# Tuning a minibinder against a bacterial Roadblock/LAMTOR2 domain protein

Target sequence: MSDVVSATLSRLSRVPGVRSALIVDAEAGVPVASELGEGTSGEAVAALTASLFQRTERAARDAALGELGLLQLETDEGYVVVAGGRPLLVVVIADRDAQLGLIRLETDRAVEALR

Starting binder sequence: MEEEEEEEEPPFIKPRLELRRDDKWVFAIGPIYVKGNGPDLFEKILEKLLKAIEEMKKFVEKLEELEEEE

The two are predicted to dock like this:
Amino acid sequence: MSDVVSATLSRLSRVPGVRSALIVDAEAGVPVASELGEGTSGEAVAALTASLFQRTERAARDAALGELGLLQLETDEGYVVVAGGRPLLVVVIADRDAQLGLIRLETDRAVEALR
Amino acid sequence: MEEEEEEEEPPFIKPRLELRRDDKWVFAIGPIYVKGNGPDLFEKILEKLLKAIEEMKKFVEKLEELEEEE
């Protein structure tokens, strides 16, 4: 079980431009596992991303627009990509120079692997 | 580039959502633009995302109404 989690994190962390990767318990808002870059608070990231994803997902479902598959934040320092659902979220934090398309592809792959 | 003189203005954060409907359809909402830092940034992001979802809901309902004419 944890072998898939460990392999998934390792794969995400090797994507060029990725600074941190986390697998987050979507309901508890805590990291299940992580590969954190310097300066990243895994617990803060997990709590904030899970809360934002779940509340946004709830609104999308209530509006009958479908299921939230991805929430992305672009900042002047880079990107935060949140994907998945229940029970796990995949969170990737990346530099602005990262290849966002590759990150998106690998994140989707991670979500499927963690089903 | 900057059109405002206040350099201390917080940067924009640009949330974007992708929604999946019936495995065939993907709706993209955003990017939206949120200014802020500090402890209320999370609530600002959430508030704008929820508003954007509501606006998309109204848009979809309007389109469906026009299509069905019922």

The target is a bacterial Roadblock/LAMTOR2 domain-containing protein. Its site combines a helical face, from L48 to A63, with a strand edge from L65 to E74, flanked by loop residues and R104. The 70-residue binder pairs its first strand with that edge and lays its helix against the helical face.

All structures and outcomes here are model predictions, not experimental results. Each mutant is built from and compared with the reference, the best binder so far. Mutated positions always belong to the binder.

## 1. R20N

R20, on the first strand, makes a backbone hydrogen bond with target E67. With asparagine, predicted binding is far weaker, and the binder cannot be placed reliably. A backbone contact alone does not explain this, though asparagine's low strand preference may contribute.

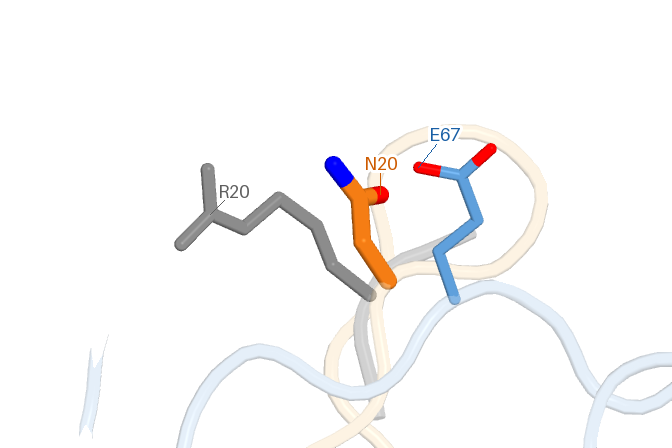
R20N beside target E67, with the old side chain gray, the new one orange and target residues blue. Dashes in these pictures mark polar contacts in a single prediction; only those that persist from model to model count as bonds in the text.

## 2. L19F

L19 reaches from the first strand to target A60, L65 and L68. Phenylalanine is predicted to be neutral, so leucine stays. The ring keeps A60 and L68 but loses L65, which binder F27 and I53 pick up, perhaps in compensation.

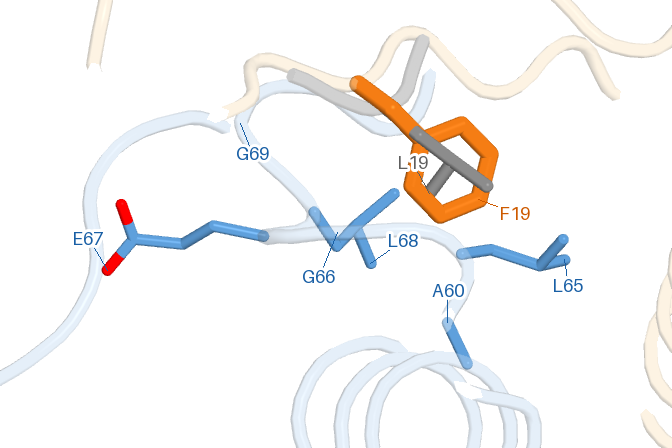
L19F among target A60, L65 and L68.

## 3. R20D and L46W

R20 pairs with the backbone of target E67, while L46 on the helix rests against target L52 and R55. The mutant is far inferior by the score and has no dependable pose. Aspartate may disfavor the strand or repel E67, and tryptophan may crowd the helices; their effects cannot be separated.

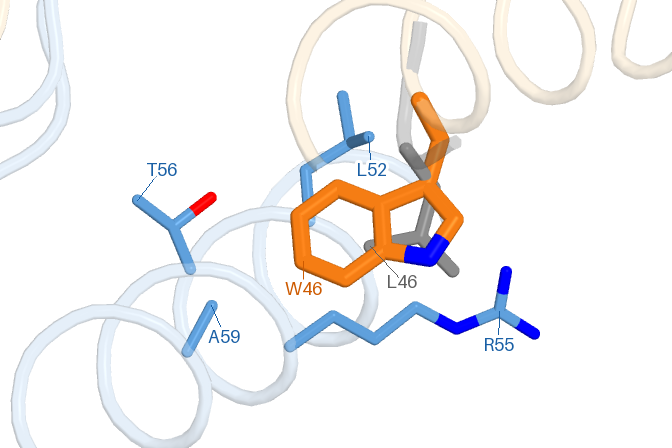
L46W near target L52, R55, T56 and A59.

## 4. I29Y and E43D

I29, on the second strand, grazes target L65, and helical E43 forms a salt bridge with target R55. Together the mutations are expected to reduce affinity. Neither new residue holds a steady contact, and binder M56 loses target L65. Aspartate may be too short for the bridge, though tyrosine could share the blame.

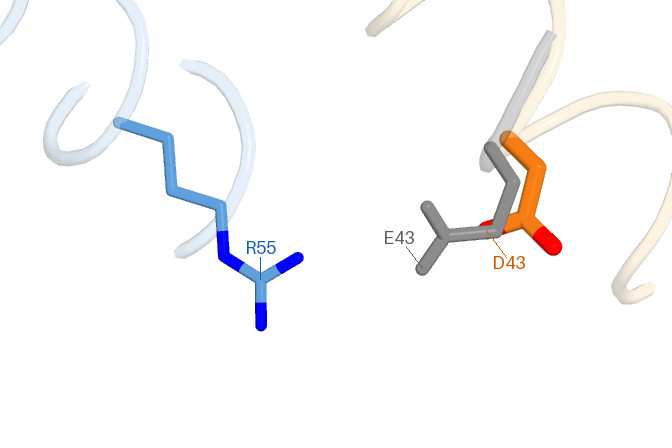
E43D beside target R55.

## 5. F42Y

F42, on the helix, sits against target L48, S51 and L52. Adding a hydroxyl is predicted to be harmless, and the reference stands. Tyrosine keeps only L48, while binder K14 gains a salt bridge to target E74, so losses and gains may cancel.

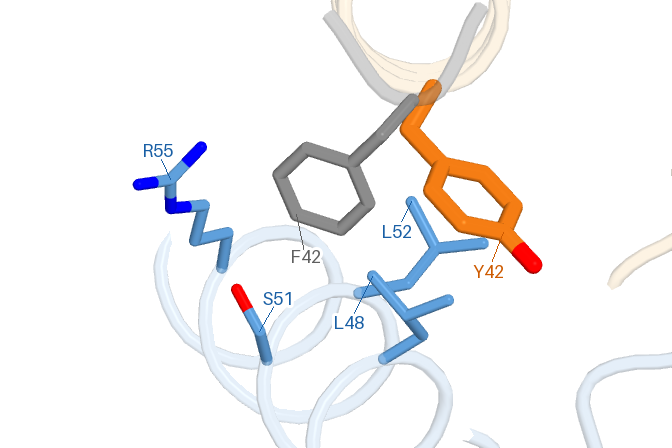
F42Y near target L48, S51, L52 and R55.

## 6. F12Y and K14F

Loop residue F12 brushes target E74 and T75; K14 lies against E74 and bonds to its backbone. Predicted binding is essentially unchanged, and neither mutation is kept. Y12 remains peripheral and F14 preserves both contacts, suggesting that pairing here needs no positive charge.

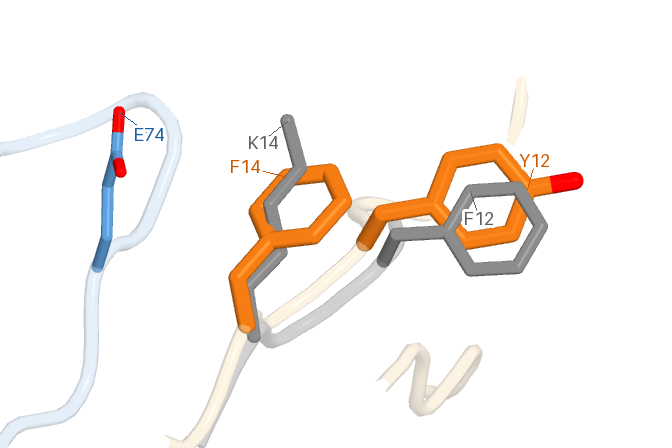
K14F and F12Y with target E74.

## 7. P15N

P15, early in the first strand, contacts target L73. Asparagine is predicted to be highly deleterious, leaving the binding arrangement uncertain. Proline may supply a useful backbone restraint and a nonpolar surface that the amide lacks.

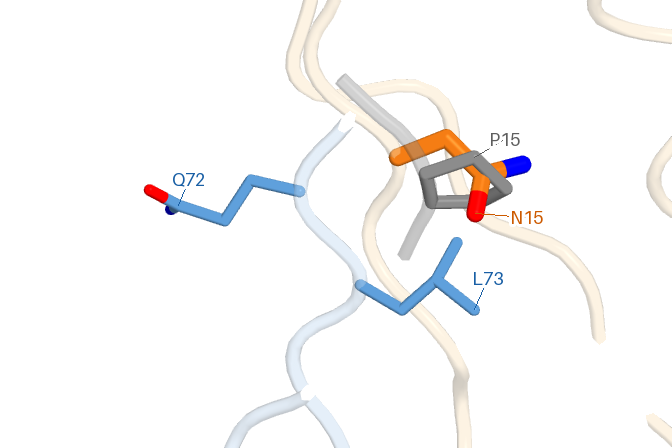
P15N beside target Q72 and L73.

## 8. R21M and I53N

Strand residue R21 lightly touches target A64 and L65, while helical I53 nestles against target T56, A59 and A60. The pair is expected to reduce affinity sharply. No trustworthy complex emerges. Burying a polar amide in that largely nonpolar patch is a plausible cause, but I53N is not tested alone.

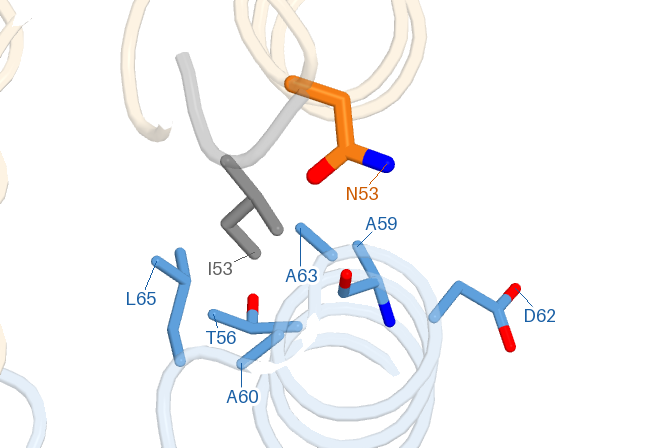
I53N near target T56, A59, A60 and L65.

## 9. R20K and D22P

R20 bonds to the backbone of target E67; D22, further along the strand, has no lasting target contact. Predicted binding is much weaker, and the binder's position is unresolved. Lysine preserves charge, whereas proline removes a backbone NH and could distort the strand. Still, every replacement of R20 so far accompanies a large loss, so either could be responsible.

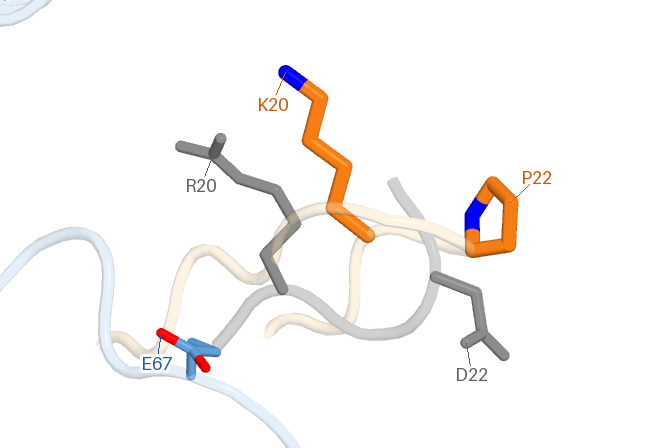
R20K and D22P laid onto the reference pose beside target E67.

## 10. R21H

R21 makes only glancing contact with target A64 and L65. Histidine is level with the reference by the score and is not retained. It leans on L65 and hydrogen-bonds to its backbone, yet these added contacts bring no clear advantage.

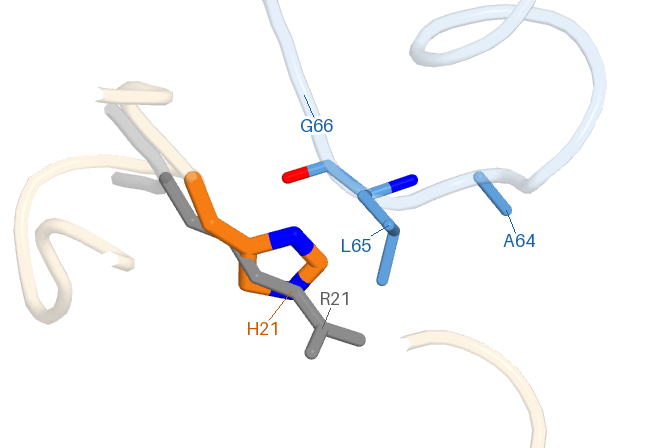
R21H beside target A64, L65 and G66.

## 11. L19I

L19 occupies the space between target A60, L65 and L68. Isoleucine is expected to enhance affinity, and this mutant becomes the reference. I19 keeps those partners and adds target G66, while binder R21 and F27 settle against L65. Binder R16 also meets target Q72 and no longer sits close to the like-charged target R104. Unlike leucine or phenylalanine, isoleucine branches at its beta carbon, which may steady the strand while preserving hydrophobic packing.

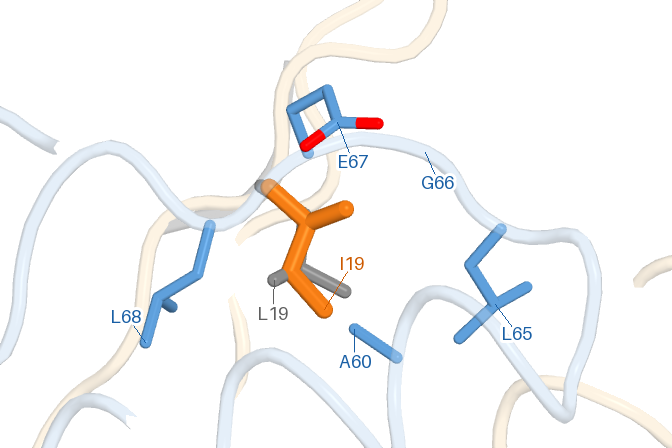
L19I among target A60, L65, G66 and L68.

## 12. K14A and I19Q

K14 pairs with and lies against target E74, and I19 contacts target A60, L65, G66 and L68. This combination is predicted to be very harmful, and no reliable pose remains. Since position 14 has tolerated phenylalanine, polar glutamine in a hydrophobic pocket is the likelier cause, though unproven.

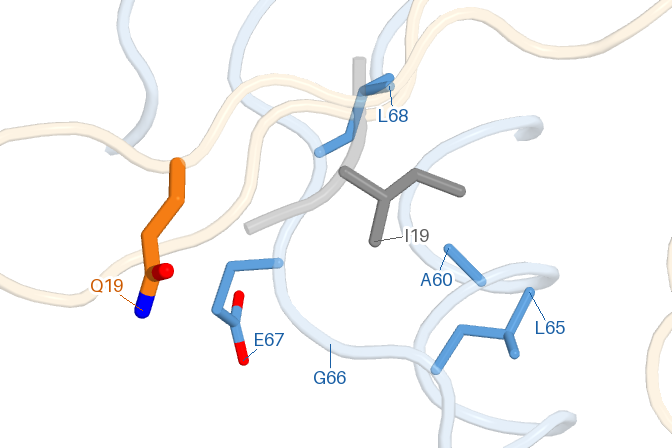
I19Q laid onto the reference pose among target A60, L65, G66 and L68.

## 13. F42Y and L46Y

On the helix, F42 meets target L48, S51 and L52, and L46 meets target L52 and R55. Predicted binding is stronger, so both tyrosines join the reference. Y42 contacts S51 and L52, hydrogen-bonding to the serine and to the leucine's backbone; Y46 keeps its predecessor's partners. F42Y alone is neutral in the starting binder, so its new bonds may depend on Y46 or I19.

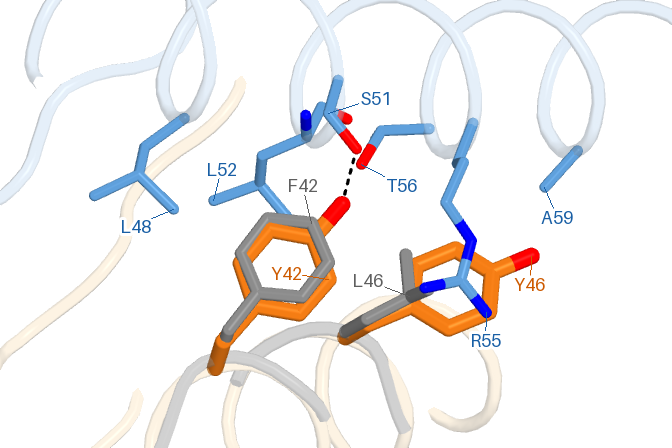
F42Y and L46Y facing target L48, S51, L52 and R55.

## 14. P10R

P10, in the loop before the first strand, touches target D76. Arginine is predicted to be neutral and is left out. Despite their opposite charges, R10 makes no stable contact with D76, perhaps because the loop is flexible and exposed.

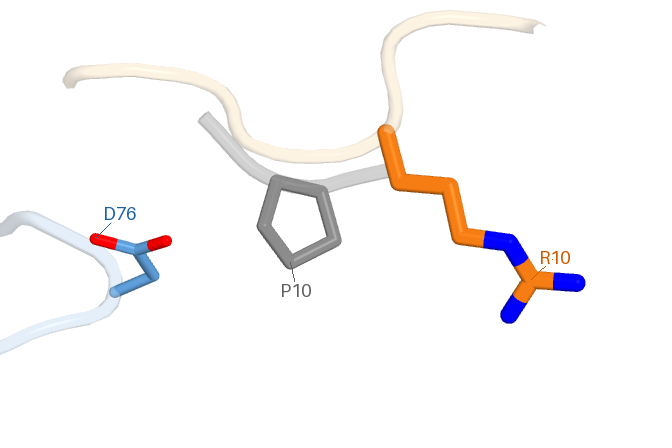
P10R near target D76.

## 15. R16Y and F27I

R16 rests on target Q72 and pairs with its backbone, while F27 on the second strand now only skims target L65. The mutations are predicted to be beneficial, and both enter the reference. Y16 keeps the Q72 contacts and adds target L70, I27 fits against L65, and binder R21 bonds to the backbones of target A64 and L65. Better coverage of the leucines may explain the gain, as may less positive charge near target R104; neither mutation can be credited alone.

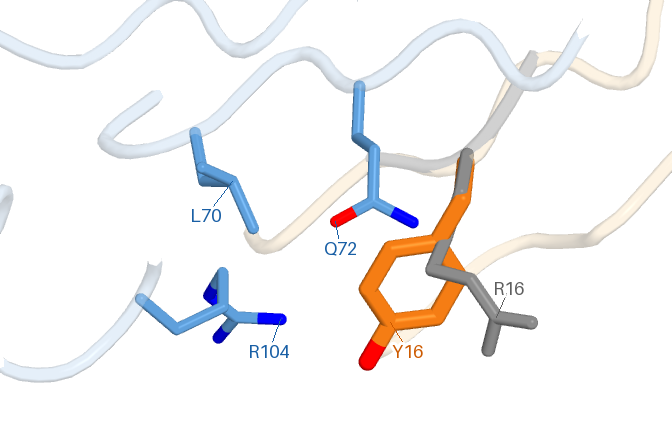
R16Y near target L70, Q72 and R104.

## 16. I13V and L50N

Loop residue I13 contacts target L73 and T75, while helical L50 scarcely reaches target A59. The pair is predicted to be harmless but is not carried forward. Valine keeps both partners and N50 stays marginal, suggesting that the rim can accept a polar residue.

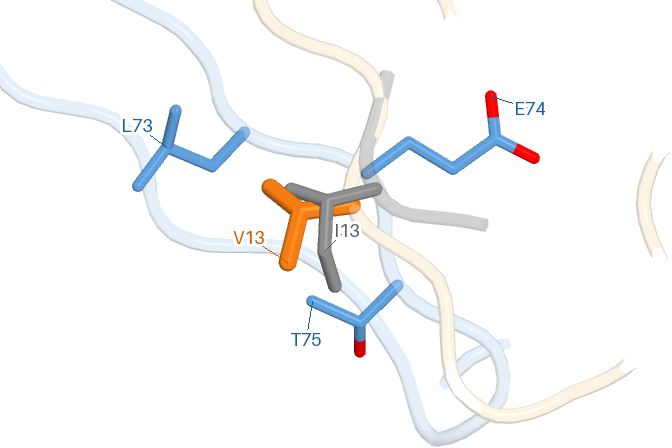
I13V beside target L73, E74 and T75.

## 17. I45M and Y46L

Helical I45 and Y46 both touch target L52, and Y46 also touches target R55. Expected affinity is about the same, so the reference holds. M45 retains L52, while L46 keeps only R55. Tyrosine at 46 thus appears dispensable, at least alongside methionine at 45.

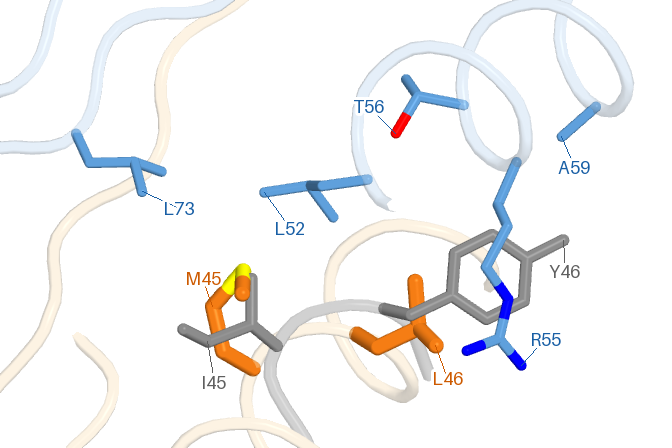
Y46L and I45M near target L52, R55, T56 and L73.

## The final design and what the target wants

The best design comes from mutant 15 and carries R16Y, L19I, F27I, F42Y and L46Y. Its interface is confidently modelled, and predicted binding is far stronger than at the start.

Final binder sequence: MEEEEEEEEPPFIKPYLEIRRDDKWVIAIGPIYVKGNGPDLYEKIYEKLLKAIEEMKKFVEKLEELEEEE

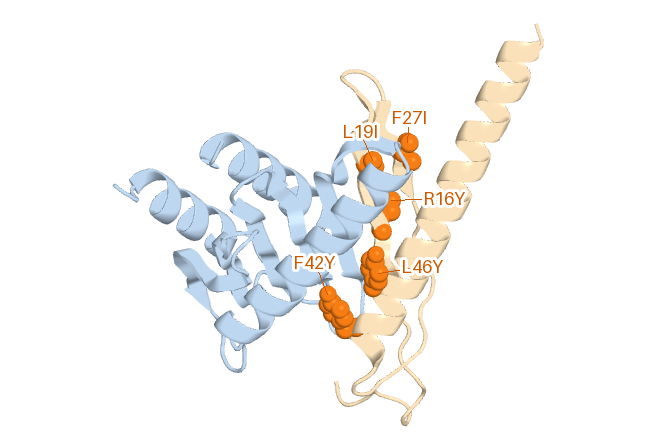
The final complex, with the target pale blue, the binder pale orange and side chains that differ from the start as orange spheres.

The predictions favor a binder strand that pairs with the target's edge through the backbones of positions 14, 16, 18 and 20. Along it, they favor keeping P15 and R20 and placing a hydrophobic residue, preferably isoleucine, at 19. Y16 and I27 together suit the target's L70 and L65.

On the binder helix, the favored design puts tyrosines at 42 and 46 against target S51, L52 and R55, although leucine can serve at 46. Nonpolar residues at 45, 53, 56 and 60 continue the packing, and binder E18 and E43 form salt bridges with target R104 and R55, respectively.

The predictions disfavor asparagine at binder positions 15 and 20. With less certainty, because these changes come paired with others, they also argue against polar residues at 19 or 53, proline at 22, tryptophan at 46 and a shorter acid at 43.